A nanobody against an NAD(P)-binding domain from Sporidiobolaceae

How do you grip a surface that offers so few side chains? The site on this NAD(P)-binding domain-containing protein from Sporidiobolaceae included a glycine-rich loop, largely bare backbone, with arginines and lysines nearby and an alanine-rich helix alongside. A binder had to reckon with backbone, charge and nonpolar surface at once. All the structures and effects I describe were computed, and none rests on a binding measurement.

Here is the target: MSLPRLVIVGGSGRVAVKFTHTASSHFAIDSLVRNKDHFDAISKAGATPKLLSLEDASVEELARDFNGADAVLFAAGAGGKGGKERTVKVDQDGAIKVFDALESLSGPKPYLVLVGALDTRDLSKPAPAHYTEEDKEASKKAHDAIGAYYDAKLVADQNLSKRTSFPWTVLRPGHLLDDSAKGRVELGVTHMGGVTRDDVASTLLALFRLSPEQREQVRGRALDLVQGSDRDMPVDEAVKQALGSGESSL

And here is the starting nanobody: QVQLQESGGGLVQAGGSLRLSCTVSGRKFDTLALGWFRQAAGKGREFVAAMFPPFGSTYHTDSVKGRFTISKDSAKNTMYLQMNSLKPEDTAVYYCAHIEGIDFDNEEPDATNWGQGTQVTVSS

Modelled complex:
């Protein structure tokens, strides 16, 4: 009868707003944002905005927001605002707060999708075996440019990887593009690359719309998301193929 | 430390075009995240556009999207801002900047280093 409930942490980001537009006919969306200036855009996209500063929120406050939800999307990030320290507080510690809040729920646990980043890895270990020399060069350049961002994401991903009490999937988009949606993506374990924000939003929706049985096939996995190769396929087909592959970039 | 030098500003009539340049030294150009900001008289600095040179990806604010294009020439260690269809509201000092710790999706980035700025004046 009523739509399933989805809570967005970091609802004012460009991907999150695009997701809200496409997902609002499928979910009753509560969108948590730190600034009231975003409320009108979020309401227009079809969600209910709520003021919440992830940096300042308690685990208990987040748990109250998640209680009774069917799904949670974590799409928060500092965006480079406030330097490296704020990136740790938001992208790393904020994510871990969300995991703690989900773990603390006594009732049914929502499905979490965490928006991570392609190529989030421990650089002290060898590059992934499938990386070409071109991939290794791109990886080095990216980490040289925004290493603090990757480090924060890695800590969050490693923390999440140890949690088994709630269902979760990490989506790892490549570098985000302003272009119009292409409708075709590669999802799983990929090479370095980019993806449009519209196609990230469509992929998130496809993940949240999986049946409980399908969701078990992506539970506890990290999935890279890129486009621009002959391996691209329509978003729904890419998700279906990822279910059967068992691939994880964790 | 990264050093930044803007050039290309000037006086142009509304509807006209200008191309700004930002020459980068002190670190490898293709290992930096870079941006353009502007400051109109009596206002704070506002973010205009960013580039992630390792992939050549770009991001623009809504007010300039479709009119301004950020680009690069890695051989010259130079980032550009092509400004078309200029409006009097675009009048400002334009700065290029080094940006750290970036997810260009969520919030406007902060700069860690700035150039000296170049004046753009759009007459009506």
């Amino acid at each position: 009868m009523s739509l399933p409930r989805l809570v967005i942490v970091g609802g004012s980001g460009r991907v999150a707003v695009k997701f809200t537009h496409t997902a609002s006919s499928h979910f009753a969306i509560d969108s948590l944002v730190r600034n009231k200036d975003h409320f009108d855009a979020i309401s227009k996209a079809g969600a209910t905005p709520k003021l919440l500063s992830l940096e300042d929120a308690s685990v208990e406050e987040l748990a109250r927001d998640f209680n009774g939800a069917d799904a949670v999307l974590f799409a928060a990030g500092a965006g480079g605002k406030g330097g490296k320290e704020r990136t740790v507080k938001v992208d790393q510690d904020g994510a871990i707060k969300v995991f703690d809040a989900l773990e603390s729920l006594s009732g049914p646990k929502p499905y979490l999708v965490l928006v991570g980043a392609l190529d989030t890895r421990d650089l002290s270990k060898p590059a992934p075996a499938h990386y070409t020399e071109e991939d290794k060069e791109a990886s080095k350049k990216a980490h040289d440019a925004i290493g603090a961002y990757y480090d924060a994401k890695l800590v969050a991903d490693q923390n999440l990887s140890k949690r088994t009490s709630f269902p979760w999937t990490v989506l790892r988009p490549g570098h985000l593009l302003d272009d119009s949606a292409k409708g075709r993506v590669e999802l799983g374990v990929t090479h370095m690359g980019g993806v449009t924000r519209d196609d990230v939003a469509s992929t998130l929706l496809a993940l949240f719309r999986l049946s409980p049985e399908q969701r078990e096939q992506v539970r506890g996995r990290a999935l890279d998301l890129v486009q621009g190769s002959d391996r691209d396929m329509p978003v729904d087909e890419a998700v279906k193929q990822a279910l059967g592959s068992g691939e994880s970039s964790l | 430390q990264v050093q930044l030098q803007e050039s290309g500003g000037g006086l142009v009539q509304a509807g006209g075009s200008l191309r700004l340049s930002c020459t980068v030294s002190g670190r490898k150009f293709d290992t930096l995240a870079l941006g353009w900001f502007r400051q109109a008289a009596g206002k704070g600095r506002e973010f205009v556009a960013a580039m992630f040179p390792p992939f050549g990806s770009t991001y623009h604010t809504d007010s300039v999207k479709g009119r301004f294009t950020i680009s690069k020439d890695s051989a010259k260690n130079t980032m550009y801002l092509q400004m078309n269809s200029l409006k009097p509201e675009d009048t400002a000092v334009y700065y290029c900047a080094h940006i750290e710790g970036i997810d260009f999706d969520n919030e406007e980035p902060d700069a860690t280093n700035w150039g000296q700025g170049t004046q753009v004046t759009v007459s009506s």

Numbering runs sequentially along each chain, without an antibody scheme. Each mutant was built from the best design so far, the incumbent, and compared with it. All replacements were in the binder.

We began in CDR3 with N106->T, where the asparagine rested against the target's G77. Predicted affinity was much lower. No reliable pose emerged, so I can only suggest that a branched threonine fitted poorly so close to the target's backbone.

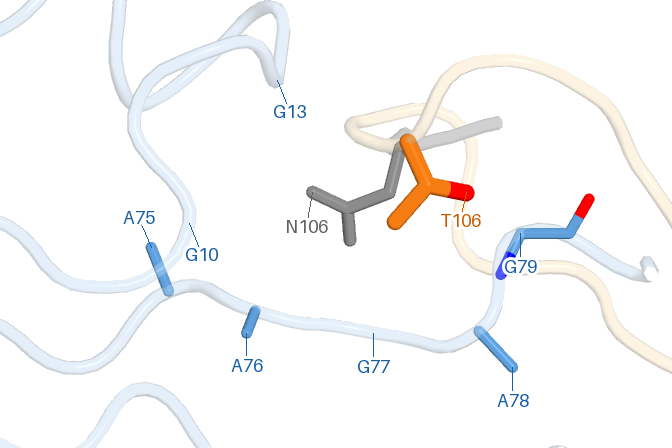
N106->T near the target's A75, G77 and G79, with the old side chain gray, the new one orange and target residues blue. Throughout, dashed lines are the polar contacts of just the one model drawn; the text follows the consensus of the predictions, so the two can differ.

The next mutant combined Y59->F in CDR2 with E107->D in CDR3. The tyrosine grazed the target's D178 and R197, while the glutamate lay against K81 and formed a salt bridge with R86. The pair was computed to be strongly unfavorable. The complex became uncertain, and this mutant could not separate the lost hydroxyl from the shortened acid.

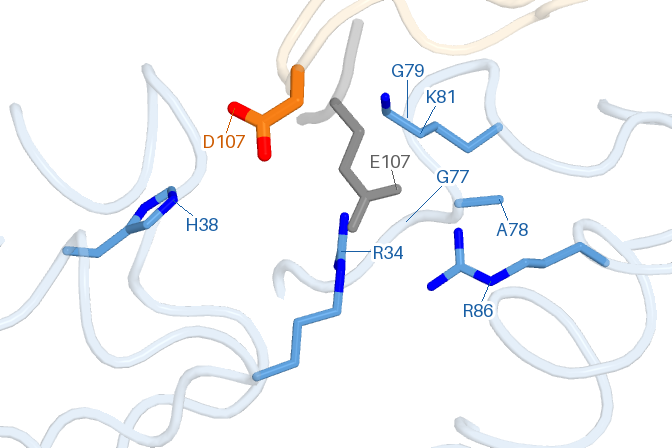
E107->D near the target's K81 and R86.

Then came E107->D alone, at that same contact with K81 and R86. Predicted affinity again fell sharply, with no dependable pose. Aspartate keeps the charge but is one carbon shorter, so the position of the charge probably mattered.

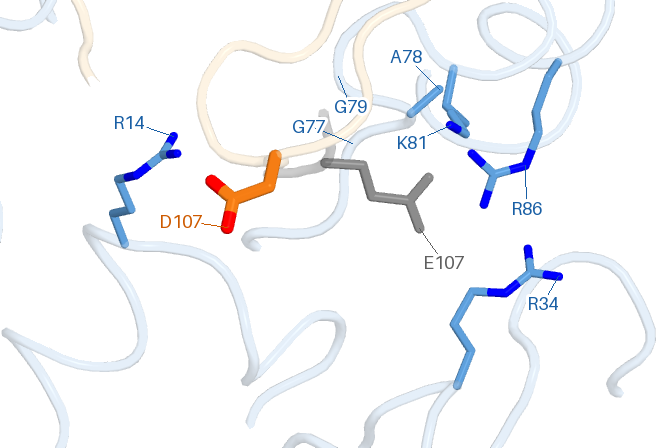
E107->D near the target's K81 and R86, with the mutant laid onto the earlier pose.

Another mutant paired T31->G in CDR1 with I102->V in CDR3. The threonine touched the target's D144 and shared a backbone hydrogen bond with A145; the isoleucine brushed G79, G80 and I146. Together they were computed to be unfavorable. The valine nestled against those residues and Y149, bonding to G79 through its backbone, but the glycine made no lasting contact and the binder's D30 lost its salt bridge to K141. Losses along the helix may have outweighed the gains.

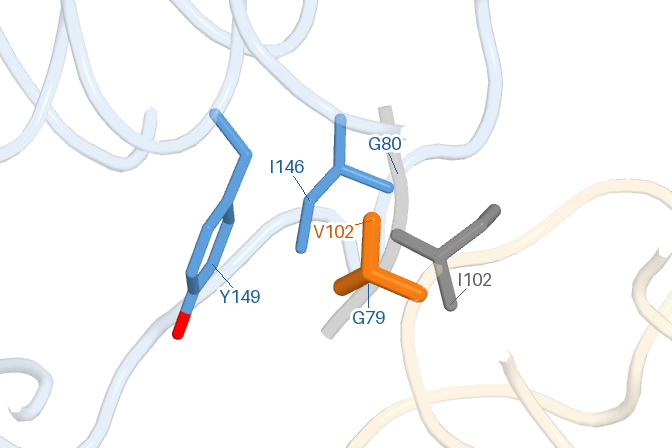
I102->V with the target's G79, G80, I146 and Y149.

Next were D105->I and P109->T, both in CDR3. The aspartate hydrogen-bonded to the backbone of the target's R14 and V15, touched L176 and paired with R197; the proline only skimmed G79 through K81. This mutant had a far lower predicted affinity and no credible pose. Isoleucine cannot reproduce a carboxylate's polar bonds, although the proline's loss may also have contributed.

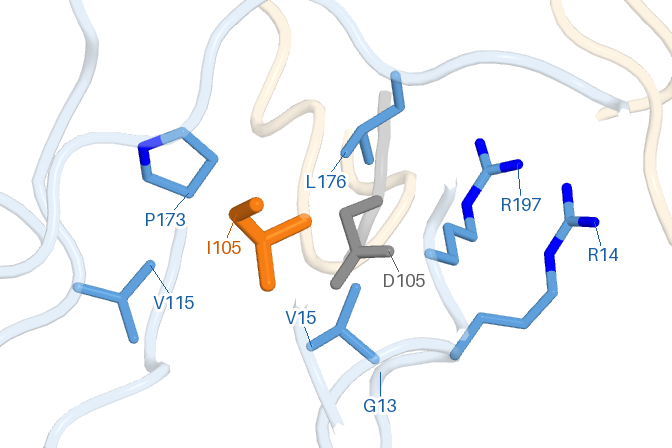
D105->I near the target's R14, V15, L176 and R197.

L32->F in CDR1 came with N106->G. The leucine scarcely reached the target's A145, and the asparagine sat on G77. Predicted affinity was lower. Phenylalanine gained no real contact, glycine merely brushed S12 and R14, and the binder's D105 lost a backbone bond to R14. Perhaps the asparagine had helped hold CDR3 in shape.

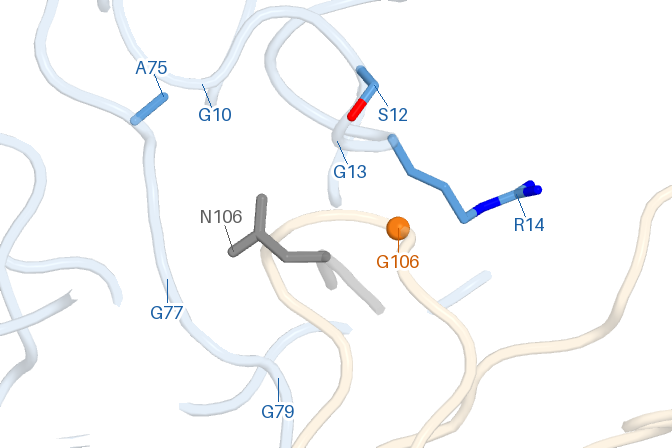
N106->G near the target's S12, R14 and G77.

We then had D30->S in CDR1 with G101->F in CDR3. The aspartate formed the salt bridge with the target's K141, and the glycine shared a backbone hydrogen bond with G80. The combination was computed to be unfavorable. The new ring lay against G79, G80, I146 and Y149, but both original bonds disappeared and CDR2 lost contacts with A138, A142 and H175. Added bulk may have displaced the neighboring loop.

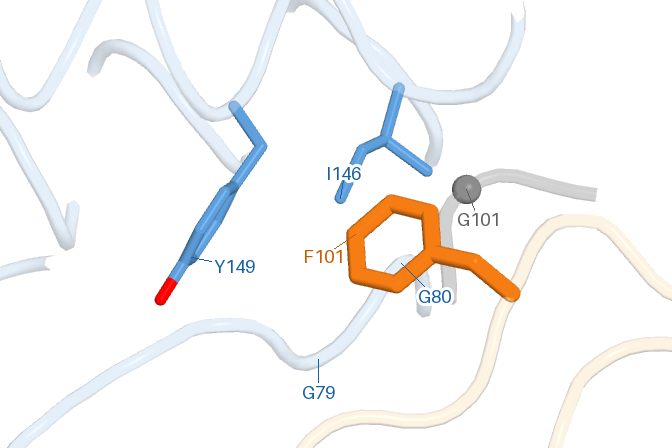
G101->F with the target's G79, G80, I146 and Y149, with the old binder laid onto the new pose.

Y59->W and D105->S changed the tyrosine that grazed the target's D178 and R197 and the aspartate bonded to R14, V15 and R197. Predicted affinity dropped steeply, and the binder could not be placed with confidence. Serine is polar but uncharged, which suggests a need for the carboxylate, though the larger tryptophan could share the blame.

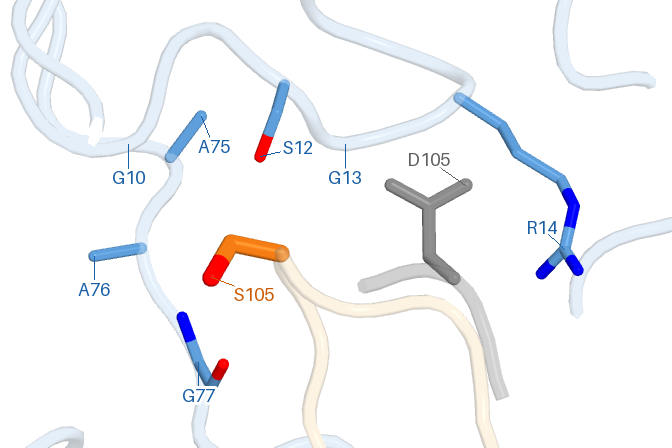
D105->S near the target's G13 and R14, with the mutant laid onto the earlier pose.

What about D103->N? This CDR3 aspartate touched the target's Y149 and sat near the like charge of D91. Predicted affinity was essentially unchanged, and the incumbent stayed. The asparagine instead touched L176 and made a backbone hydrogen bond to R197. Relief from repulsion may have been offset by leaving Y149.

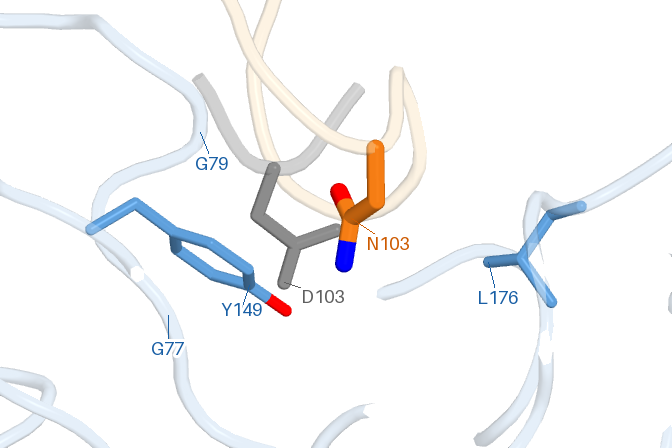
D103->N near the target's Y149 and L176.

P109->Y replaced only the proline that skimmed the target's G79, G80 and K81. It was computed to be highly unfavorable, leaving no trustworthy pose. Such light contacts hardly explain that; proline may have fixed the loop's shape, or tyrosine may have lacked room.

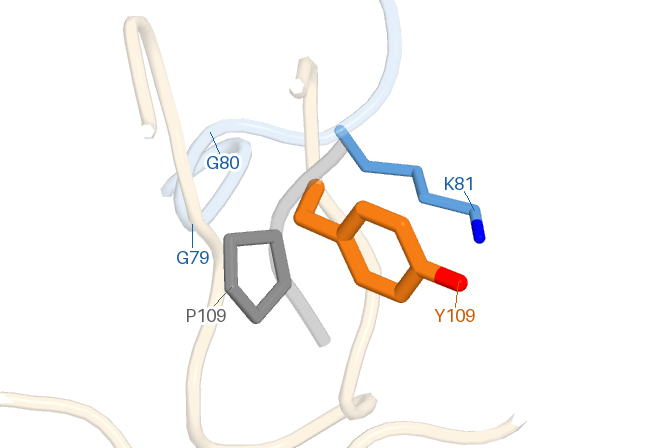
P109->Y near the target's G79, G80 and K81, with the mutant laid onto the earlier pose.

T31->S came together with P54->V in CDR2. The threonine contacted the target's D144 and A145, and the proline rested on K141. Predicted affinity was higher, and this mutant became the incumbent. Valine touched both K141 and A145, while the binder's I102 gained contact with Y149 and its N106 bonded to the backbone of G77. Serine made no steady contact, and the D30 salt bridge vanished, so neither contact seemed indispensable. Better nonpolar packing along the helix is plausible, but neither replacement was tested alone.

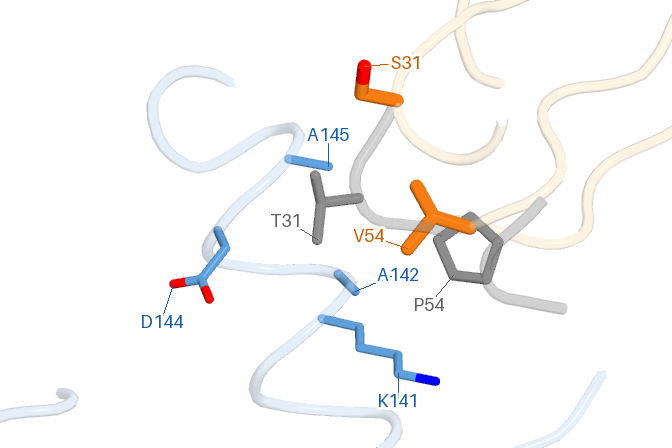
P54->V and T31->S along the target's K141, A142, D144 and A145.

On that background came G101->L and D110->W in CDR3. The glycine now only brushed the target's G79 and G80, and the aspartate formed a salt bridge with K81. The result was computed to be very unfavorable. The pose shifted, with leucine against K84, T87, A148 and Y149 and tryptophan against G80, G83 and K84. The K81 bridge and contacts with D178 and R197 were lost. Bulky groups apparently found new surface at the expense of the original fit.

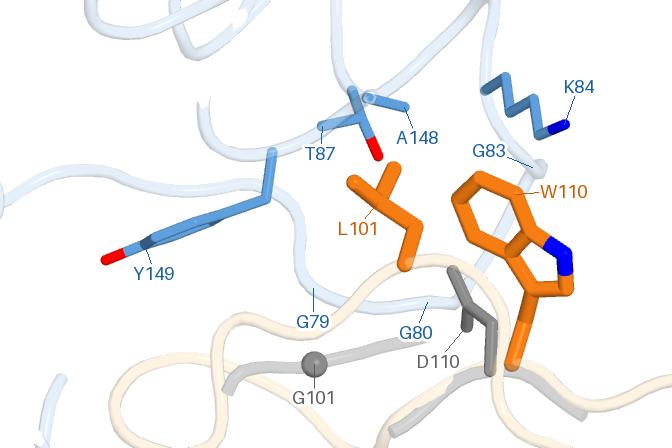
G101->L and D110->W near the target's G80, K84 and Y149, with the old binder laid onto the new pose.

A33->V changed a CDR1 alanine with no consistent target contact. It was computed to be favorable and was carried forward. Valine only lightly touched the target's A145 and I146, but the pose shifted: the binder's D30 regained K141 and its F52 regained A142, while some contacts with D178 and R197 were lost. The benefit was probably indirect, through reseating the loops on the helix.

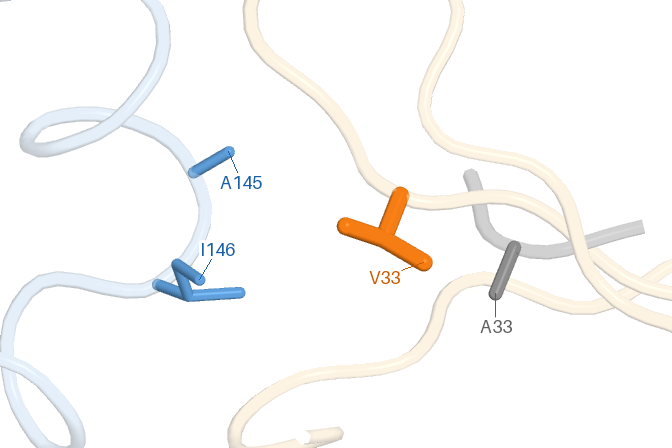
A33->V beside the target's A145 and I146.

Next came P109->A with D110->G. In this incumbent the proline lay on the target's G80, and the aspartate paired with K81 and hydrogen-bonded to the backbone of G80 and G82. Predicted affinity was far lower, with no convincing pose. Losing both a rigid ring and a charge probably loosened this stretch.

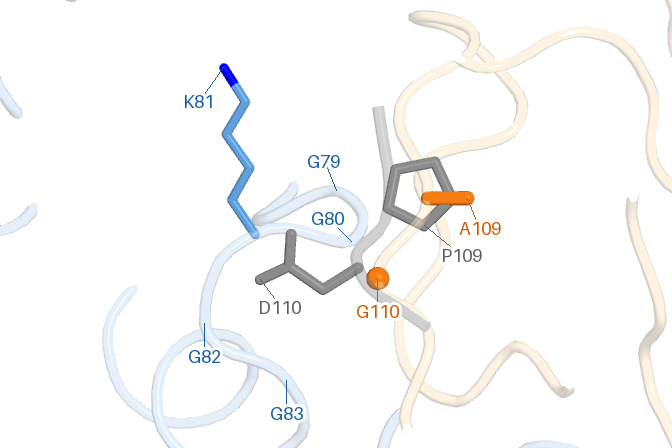
D110->G and P109->A along the target's G79 through G83.

E107->D and D110->G altered the acid paired with the target's R86 and the acid holding G80, K81 and G82. These were computed to be strongly unfavorable. Here the shorter D107 still reached R86, but glycine only grazed G80 and K81, and the binder's P109 left G80. Keeping that salt bridge was evidently insufficient, and both replacements may have disturbed the loop's fit.

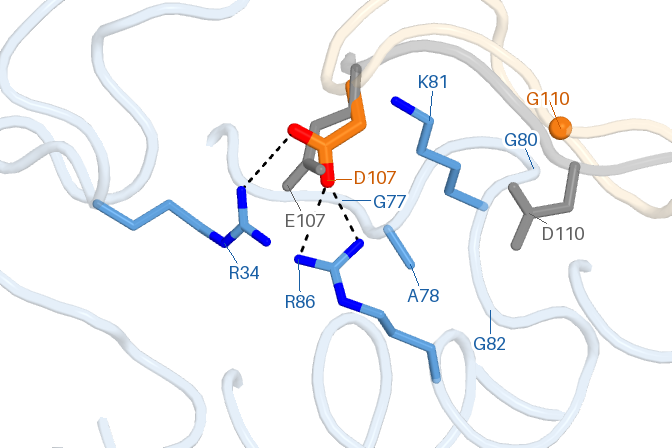
E107->D and D110->G near the target's G80, K81, G82 and R86.

The best design overall carried T31->S, A33->V and P54->V, with a confidently modelled interface and a much higher predicted affinity than the start.

Its sequence was: QVQLQESGGGLVQAGGSLRLSCTVSGRKFDSLVLGWFRQAAGKGREFVAAMFPVFGSTYHTDSVKGRFTISKDSAKNTMYLQMNSLKPEDTAVYYCAHIEGIDFDNEEPDATNWGQGTQVTVSS

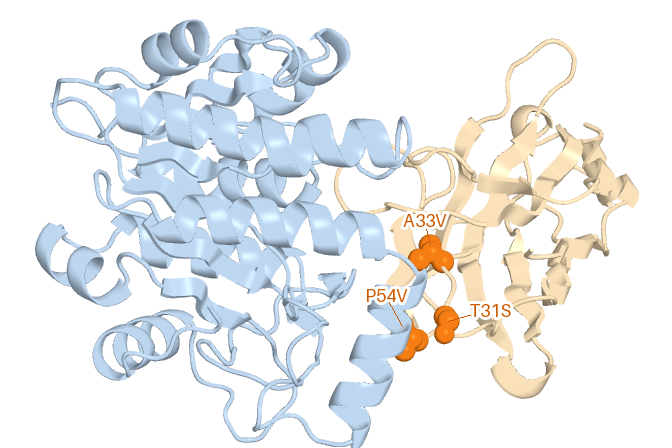
The final complex, with the target pale blue, the binder pale orange and side chains that differ from the start as orange spheres.

So what did this target want? The predictions favored an acidic CDR3 with its shape preserved: D105 against the target's R14, V15 and R197, the full-length E107 toward R86, and D110 at G80 through G82. They favored asparagine at binder position 106, proline at 109 and glycine at 101, while 103 tolerated acid or amide. Along the target's helix from A138 to I146, they favored modest nonpolar additions, V33 and V54, the latter tested only with S31, beside the unchanged aromatics F52 and F55. They argued against shortening or removing the acids at 105, 107 and 110, and against crowding the glycine-rich loop with bulky side chains, though much of that evidence came from paired replacements.